Interviewer: The target is an XRE family transcriptional regulator from Lactobacillales: MENDKKRRRPPYKELMAWMILNDVERKDFMKVLNLKDATLSHRLNGTGSDFTPSEIRVLVKTYGKKMLSLFYFDE

The starting antibody Fv, numbered sequentially along each chain, is: VH: EVQLVESGGGLVQPKGSLKLSCAASGFTFSDYNMNWVRQAPGKGLEWVARIRNKADNYVTYYADSVKDRFTISRDDSQSMLYLQMNNLKTEDTAMYYCVRIGPGYWGQGTSVTVSS VL: DIQMTQSPASLSASVGETVTITCRASGNIHNMIAWFQQKQGKSPQLLVYNADILADGVPSRFSGSGSGTQYSLKINSLQPEDFGSYYCQHLYETPYTFGGGTKLEIK

Folding the sequences together gives this model.
């Protein structure tokens, strides 16, 4: 069933594209961030709470500092 | 310069076995997940199996149509991907492709014909 | 498991025409879709990934669009080298199923 999605912010489209291009599975993010699939979907699509600073630090530690640009923190 | 070269295809009888190989070059093989995709003559593409990289402990996944008959494996020291196919059926007749999904590198395929 | 329903199964068009191929997923795949071109006797080649991003070296006359469960591949100004088969594939979760394919023939 498609959720009734109220967007709070734009989807993380560049992050999702990066995952496909680099063959990083949703399960990888779920494991690394200790998130359930539905929660990850809300993070990625902007339909729930955002990634926390702690979660972003984990992704940066795991995949490198380039992750920062994928969260709209471009310099 | 990424290359994937499949081999090991051929003619085999039903209930027989065959092992396919894929030689990879041009990238650090142990860092990447790998897949097999097949295509029956005149038909569409079917994803067959996936093996995760070393960092993810080589976890494997299979299509229902091949589960318990096919085994995907890899040898990172030789940059080789394998597909052991047992209890073959005529429905397994296809071109078999070695695939690195990110960003979508495909080999040229190796042909498997299962016929009595 | 997510099924991909691709249409049309076959399509005839003339050089210079614009064609659109569609895929419907049985569940939300969150733009995790790739499009492939396969010429007769060759392995598939990636055209588009993440719904609308062109792979390196793919001509700009190809474009992808869609979201949720509905996705399309558009080919503007069809060229002779564009005929062949086209497939969508979702990459949301295993099994990474393909659409049934579209055979594009030159009229």
């Amino acid at each position: 069933m498609e959720n009734d999605k109220k967007r709070r912010r734009p989807p993380y489209k560049e992050l999702m594209a990066w995952m496909i291009l680099n063959d990083v599975e949703r399960k990888d993010f779920m494991k690394v961030l200790n998130l359930k699939d539905a929660t990850l979907s809300h993070r990625l699509n902007g339909t729930g709470s955002d990634f926390t600073p702690s979660e972003i630090r984990v992704l940066v530690k795991t995949y490198g500092k380039k992750m920062l640009s994928l969260f709209y923190f471009d310099e | 310069e990424v290359q994937l070269v499949e081999s090991g295809g051929g003619l085999v009888q039903p209930k027989g076995s065959l092992k396919l190989s894929c030689a990879a070059s041009g990238f650090t093989f142990s860092d990447y997940n790998m897949n097999w995709v097949r295509q029956a003559p005149g038909k569409g593409l079917e994803w067959v199996a996936r093996i995760r990289n070393k960092a993810d402990n080589y976890v494997t996944y299979y299509a229902d149509s091949v589960k318990d008959r096919f085994t995907i494996s890899r040898d990172d020291s030789q940059s080789m991907l394998y597909l052991q196919m047992n209890n073959l059926k005529t429905e397994d007749t296809a071109m078999y492709y070695c695939v690195r999904i990110g960003p979508g590198y495909w080999g040229q395929g190796t042909s498997v014909t299962v016929s009595s | 498991d997510i099924q991909m329903t691709q249409s049309p199964a076959s399509l005839s068009a003339s050089v210079g025409e614009t064609v659109t191929i569609t895929c419907r997923a049985s569940g939300n795949i969150h733009n995790m879709i790739a499009w492939f071109q396969q010429k007769q006797g060759k392995s598939p080649q990636l055209l588009v990934y993440n719904a609308d991003i062109l792979a390196d070296g793919v001509p700009s006359r190809f474009s992808g669009s869609g979201s949720g469960t509905q996705y399309s591949l558009k080919i503007n100004s069809l060229q002779p080298e564009d005929f062949g088969s086209y497939y969508c594939q979702h990459l949301y979760e295993t099994p990474y199923t393909f659409g049934g394919g579209t055979k594009l023939e030159i009229k």

Designer: Every structure and change in binding here is computed, not measured.

Interviewer: The first candidate has tyrosine in place of heavy Ile101, leucine in place of heavy Pro103, aspartate in place of light His30 and lysine in place of light Asn50. What do the originals touch?

Designer: Ile101 rests on target Asp23, and Asn50 on target Ala17 and Ile20. Pro103 grazes target Leu21, and His30 target Arg26 and nearby residues. Predicted affinity falls sharply, with no reliable pose to show why.

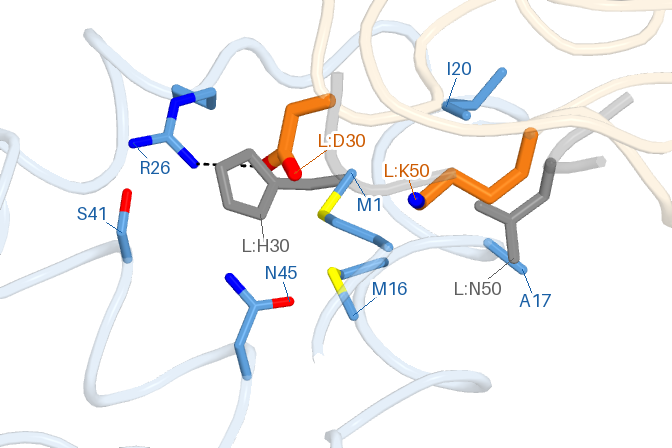
Light Lys50 and Asp30 near target Ala17, Ile20 and Arg26, with old side chains gray, new ones orange and the target blue. In every panel, a dashed line is a polar contact in that particular model; the discussion ignores those that don't recur across predictions.

Interviewer: What about proline in place of heavy Asp56, serine in place of heavy Gly102, isoleucine in place of light Tyr49 and serine in place of light Tyr92?

Designer: Asp56 sits near the like-charged target Asp28, and Gly102 skims target Ile20, Leu21 and Asp23. Tyr49 covers target Ile20 and Leu21, while Tyr92 lies against target Arg26 and hydrogen-bonds to Asp37. The candidate ranks worse. Ser102 gains a hydrogen bond to the target's Leu21 backbone, but contacts lost at light 92 and heavy Ile101 may outweigh it.

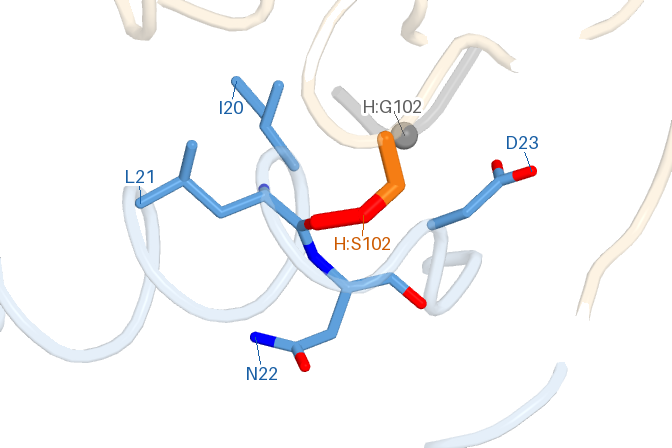
Heavy Ser102 beside target Leu21, Asn22 and Asp23.

Interviewer: And lysine in place of heavy Arg50, asparagine in place of heavy Arg52, tyrosine in place of light Asn28 and aspartate in place of light Met32?

Designer: The arginines form salt bridges across target Asp23, Glu25 and Asp28. Met32 meets target Ile20 and Arg26; Asn28 has no lasting contact. This ranks far worse and has no dependable pose. Weaker pairing with the acidic patch may contribute.

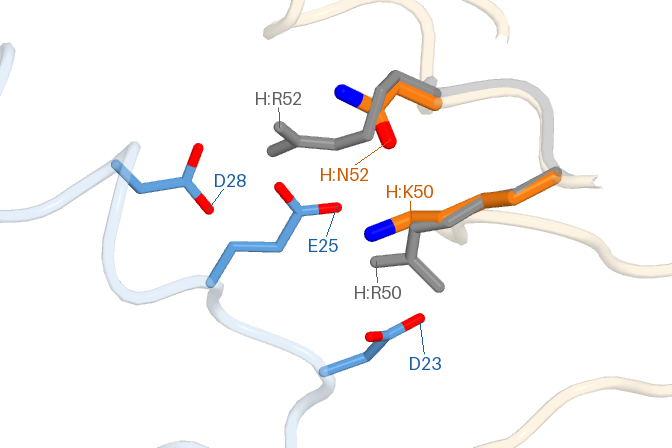
Heavy Lys50 and Asn52, laid onto the parent's pose, near target Asp23, Glu25 and Asp28.

Interviewer: Suppose the heavy chain takes serine in place of Asn33, glycine in place of Arg52, proline in place of Asp56 and aspartate in place of Gly102?

Designer: Asn33 hydrogen-bonds to target Asp23, which Gly102 brushes; Arg52 pairs with target Glu25 and Asp28, with Asp56 nearby. Predicted affinity falls, and the pose is uncertain. Removing a positive charge and adding a negative one probably suits this acidic surface poorly.

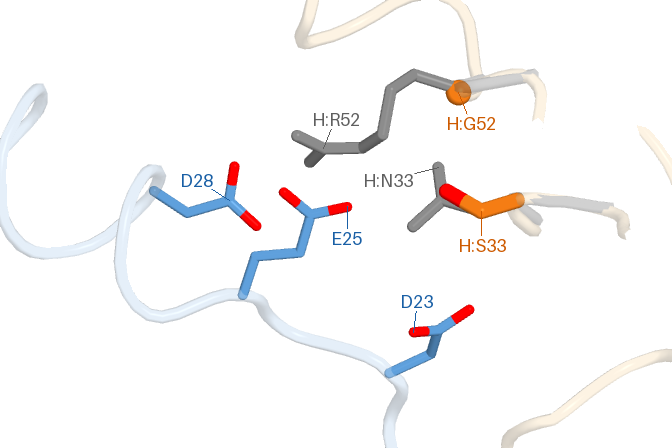
Heavy Ser33 and Gly52, laid onto the parent's pose, near target Asp23, Glu25 and Asp28.

Interviewer: How about leucine in place of heavy Arg50, glutamate in place of heavy Asp56, lysine in place of light Asn50 and tyrosine in place of light Asp52?

Designer: Arg50 bridges to target Asp23 and Glu25, and Asp52 to target Lys13. Asp56 neighbours target Asp28, and Asn50 touches target Ala17 and Ile20. The ranking is far worse, without a trustworthy pose. Losing those salt bridges is a plausible cause.

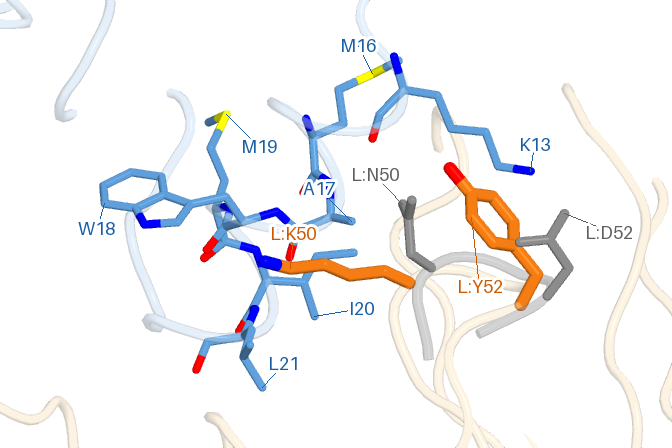
Light Lys50 and Tyr52, laid onto the parent's pose, near target Lys13, Ala17 and Ile20.

Interviewer: What does tyrosine in place of heavy Gly102 do alone?

Designer: The glycine lies just against target Ile20, Leu21 and Asp23. Predicted affinity falls steeply. No convincing pose emerges, perhaps because a ring needs more room than this spot offers.

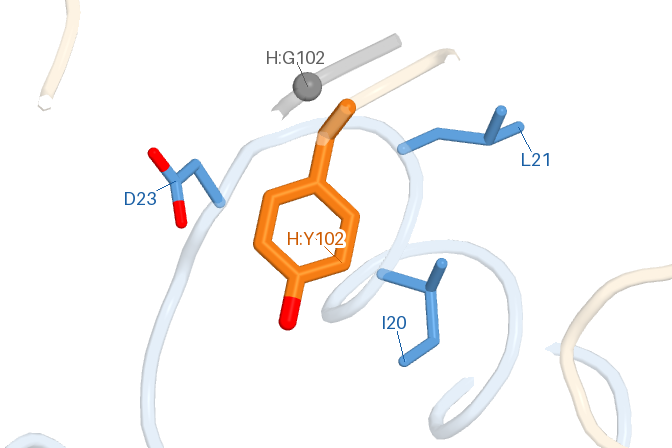
Heavy Tyr102 with target Ile20, Leu21 and Asp23.

Interviewer: Consider histidine in place of heavy Asn33, glutamate in place of heavy Asp56, leucine in place of light Tyr92 and asparagine in place of light Tyr96.

Designer: Asn33 hydrogen-bonds to target Asp23, and Asp56 lies near target Asp28. Tyr92 contacts target Arg26 and Asp37, while Tyr96 grazes target Glu25. This ranks better and becomes the parent. His33 and Leu92 keep the packing but lose the hydrogen bonds. Light Thr94 now hydrogen-bonds to target Glu25, light Leu91 meets target Ile20, and light His30 meets target Arg26. Smaller side chains may let the light chain settle closer, though no single substitution can be credited.

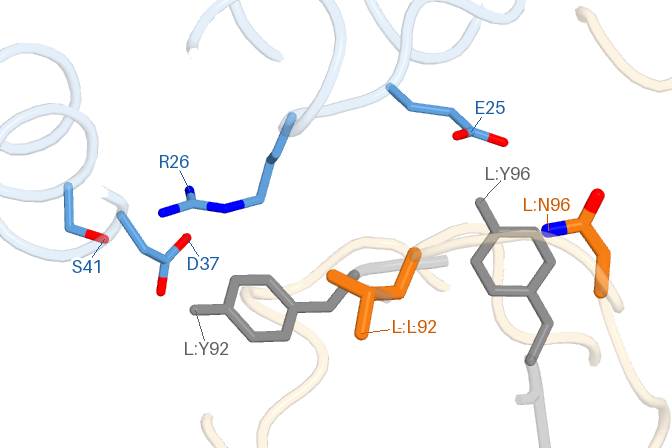
Light Leu92 and Asn96 near target Glu25, Arg26 and Asp37.

Interviewer: On that parent, what about leucine in place of light Tyr49?

Designer: This framework tyrosine covers target Ile20 and Leu21, part of a helix. The candidate ranks far worse. Leucine keeps both contacts and adds target Ala17, so the contacts leave the loss unexplained.

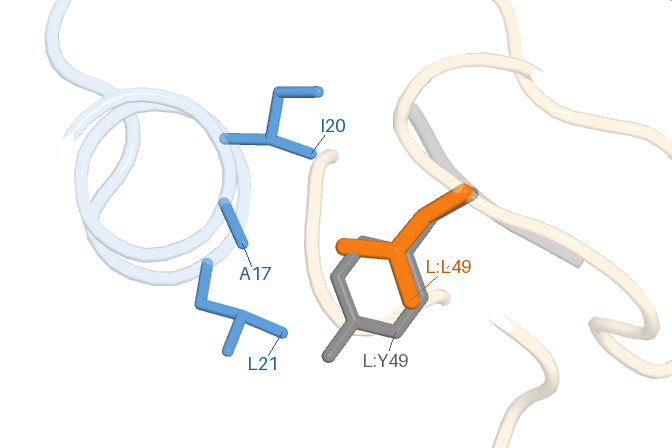
Light Leu49 against target Ala17, Ile20 and Leu21.

Interviewer: And glutamine in place of heavy Tyr32, with tyrosine in place of light Asn31, lysine in place of light Tyr49 and serine in place of light Asp52?

Designer: Tyr32 brushes target Asn22, and Asn31 target Ile20. Tyr49 covers the target's hydrophobic patch, and Asp52 pairs with target Lys13. Predicted affinity falls a long way, leaving no reliable pose. A charge on that patch and a broken salt bridge could both hurt.

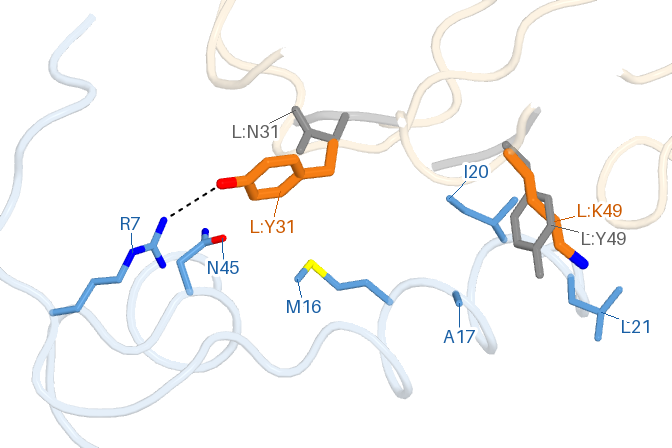
Light Lys49 and Tyr31 near target Ala17, Ile20 and Leu21.

Interviewer: What happens with glutamate in place of heavy Pro103?

Designer: In this parent, the proline rests on target Leu21. The result ranks far worse, with no settled pose. Glutamate probably makes a poor partner for leucine, and the loop also loses proline's stiffness.

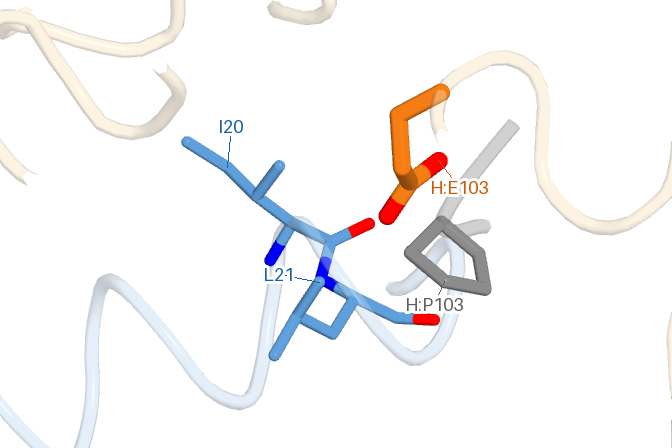
Heavy Glu103 near target Ile20 and Leu21.

Interviewer: And methionine in place of light Asn50?

Designer: The asparagine touches target Ile20. Predicted affinity falls. Methionine keeps that contact and reaches target Met16, and the heavy chain gains backbone hydrogen bonds from the target's Leu21 and Asp23. These additions don't account for the decline.

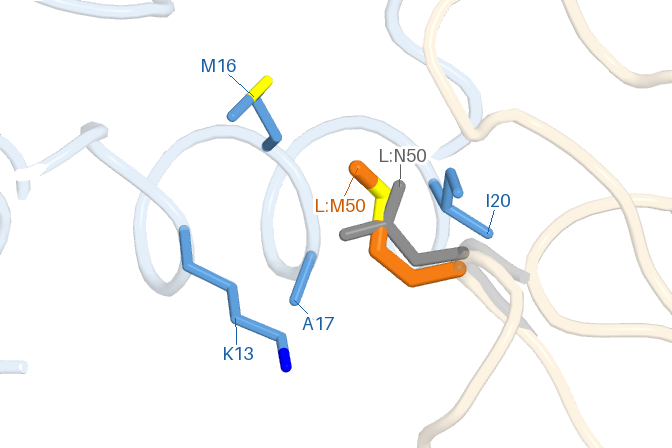
Light Met50 beside target Met16 and Ile20.

Interviewer: Take histidine in place of heavy Arg52, isoleucine in place of light Tyr49, phenylalanine in place of light Asn50 and glutamate in place of light Leu92.

Designer: Arg52 pairs with target Glu25 and Asp28. Tyr49 and Asn50 share target Ile20, and Leu92 meets target Arg26. It ranks far worse, and its pose is unresolved. Largely neutral histidine probably cannot replace arginine's charge, and both substitutions facing Ile20 are also suspect.

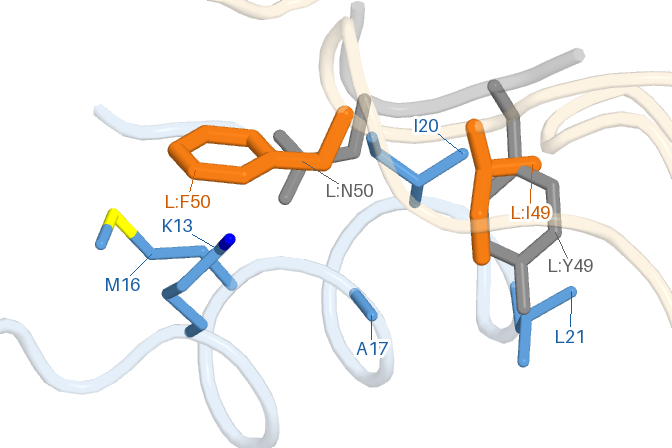
Light Phe50 and Ile49 near target Ala17, Ile20 and Leu21.

Interviewer: What about arginine in place of light Met32?

Designer: The methionine lies against target Ile20 and Arg26. Predicted affinity rises sharply, making this the parent. Arginine keeps both contacts and adds a hydrogen bond to the backbone of target Val24. Its long stem seems to pack as methionine does, while its tip donates to an exposed loop carbonyl.

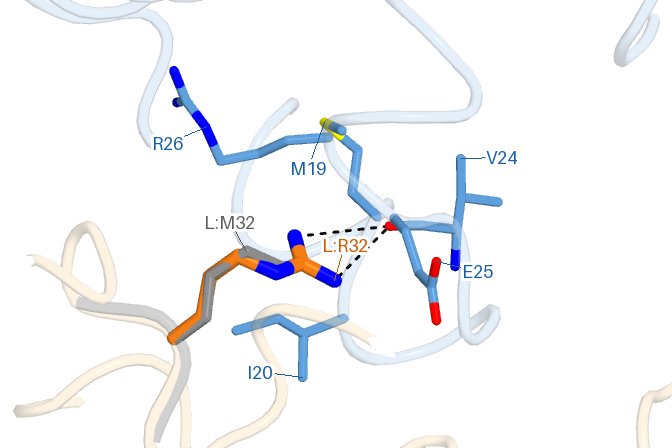
Light Arg32 with target Ile20, Val24 and Arg26.

Interviewer: How about alanine in place of heavy Arg50, alanine in place of heavy Pro103, threonine in place of light Ile53 and phenylalanine in place of light Leu92?

Designer: Their respective target partners are Asp23, through a salt bridge, Leu21, Lys13 and, faintly, Glu25 and Arg26. The candidate ranks far worse. Ala103 adds a backbone hydrogen bond to target Leu21, and Phe92 leans on target Arg26. However, Ala50 and Thr53 lose contact, and light Glu93 loses its salt bridge to target Lys27. The missing charge pairs likely dominate.

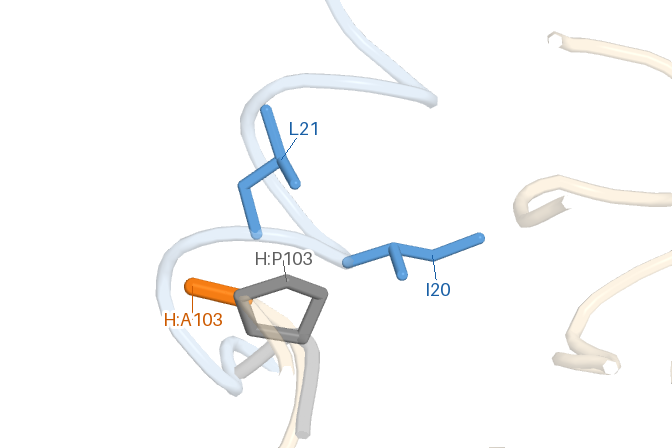
Heavy Ala103 beside target Ile20 and Leu21.

Interviewer: And methionine in place of heavy Gly102?

Designer: The glycine still skims target Ile20, Leu21 and Asp23. Predicted affinity falls heavily. Methionine contacts the first two, but heavy Pro103 comes off Leu21, again suggesting too little room.

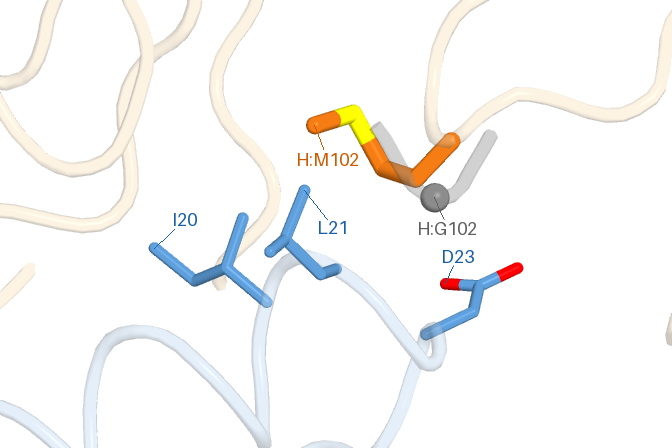
Heavy Met102 among target Ile20, Leu21 and Asp23.

Interviewer: What about asparagine in place of heavy His33, asparagine in place of heavy Glu56, methionine in place of light Arg32 and tyrosine in place of light Asn96?

Designer: His33 rests on target Asp23, and Arg32 holds target Ile20, Val24 and Arg26; the others make no lasting contact. This ranks far worse. The pose shifts, and Asn33 regains its hydrogen bonds to target Asp23, but the Val24 bond and light Glu93's salt bridge disappear. Undoing the arginine probably explains much of it.

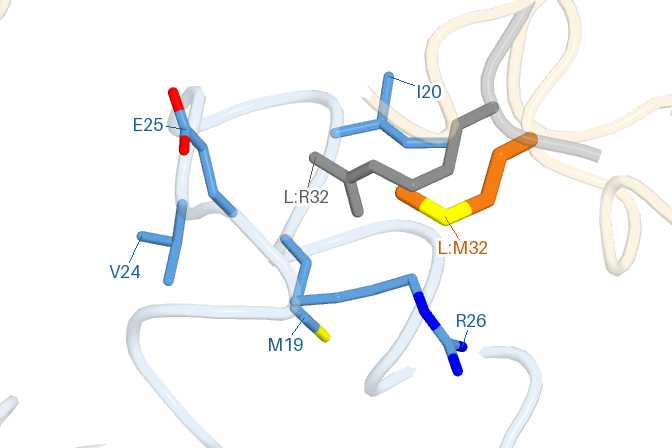
Light Met32 near target Ile20, Val24 and Arg26.

Interviewer: Suppose the light chain takes aspartate in place of Asn31, glutamine in place of Arg32, valine in place of Ile53 and glutamine in place of Leu91?

Designer: Arg32 bonds to target Val24 and shares target Ile20 with Leu91. Ile53 touches target Lys13, while Asn31 is free. Predicted affinity falls markedly. Gln32 retains only target Arg26, Gln91 scarcely reaches Ile20, and Val53 loses contact; light Glu93's salt bridge also goes. Glutamine seems too short at 32 and too polar at 91.

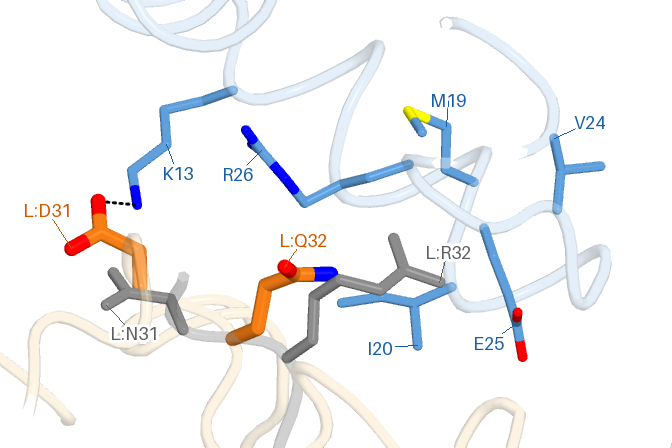
Light Gln32 and Asp31 near target Ile20, Val24 and Arg26.

Interviewer: Which design is best overall?

Designer: The parent with heavy His33 and Glu56 and light Arg32, Leu92 and Asn96. It ranks far better than the start and has a confidently predicted interface: VH: EVQLVESGGGLVQPKGSLKLSCAASGFTFSDYHMNWVRQAPGKGLEWVARIRNKAENYVTYYADSVKDRFTISRDDSQSMLYLQMNNLKTEDTAMYYCVRIGPGYWGQGTSVTVSS VL: DIQMTQSPASLSASVGETVTITCRASGNIHNRIAWFQQKQGKSPQLLVYNADILADGVPSRFSGSGSGTQYSLKINSLQPEDFGSYYCQHLLETPNTFGGGTKLEIK

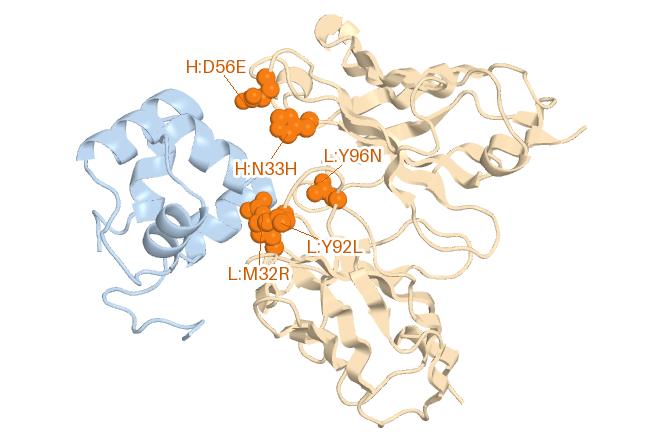
The final complex, with the target pale blue, the binder pale orange and changed side chains as orange spheres.

Interviewer: What does this target want from a binder?

Designer: The predictions favor snug cover for target Ile20 and Leu21 from light Tyr49, light Leu91 and heavy Pro103, with asparagine preferred over methionine at light 50. The clearest gain is light Arg32, which combines packing with a hydrogen bond to the target's Val24 backbone.

They also favor matched charges, though the evidence comes from grouped substitutions: heavy Arg50 and Arg52 facing target Asp23 and Asp28, and light Asp52 and Glu93 facing target Lys13 and Lys27. Light Thr94 supplies a hydroxyl for target Glu25. They disfavor bulk at heavy Gly102, glutamate at heavy Pro103 and replacing the ring of light Tyr49, even when a substitution adds contacts.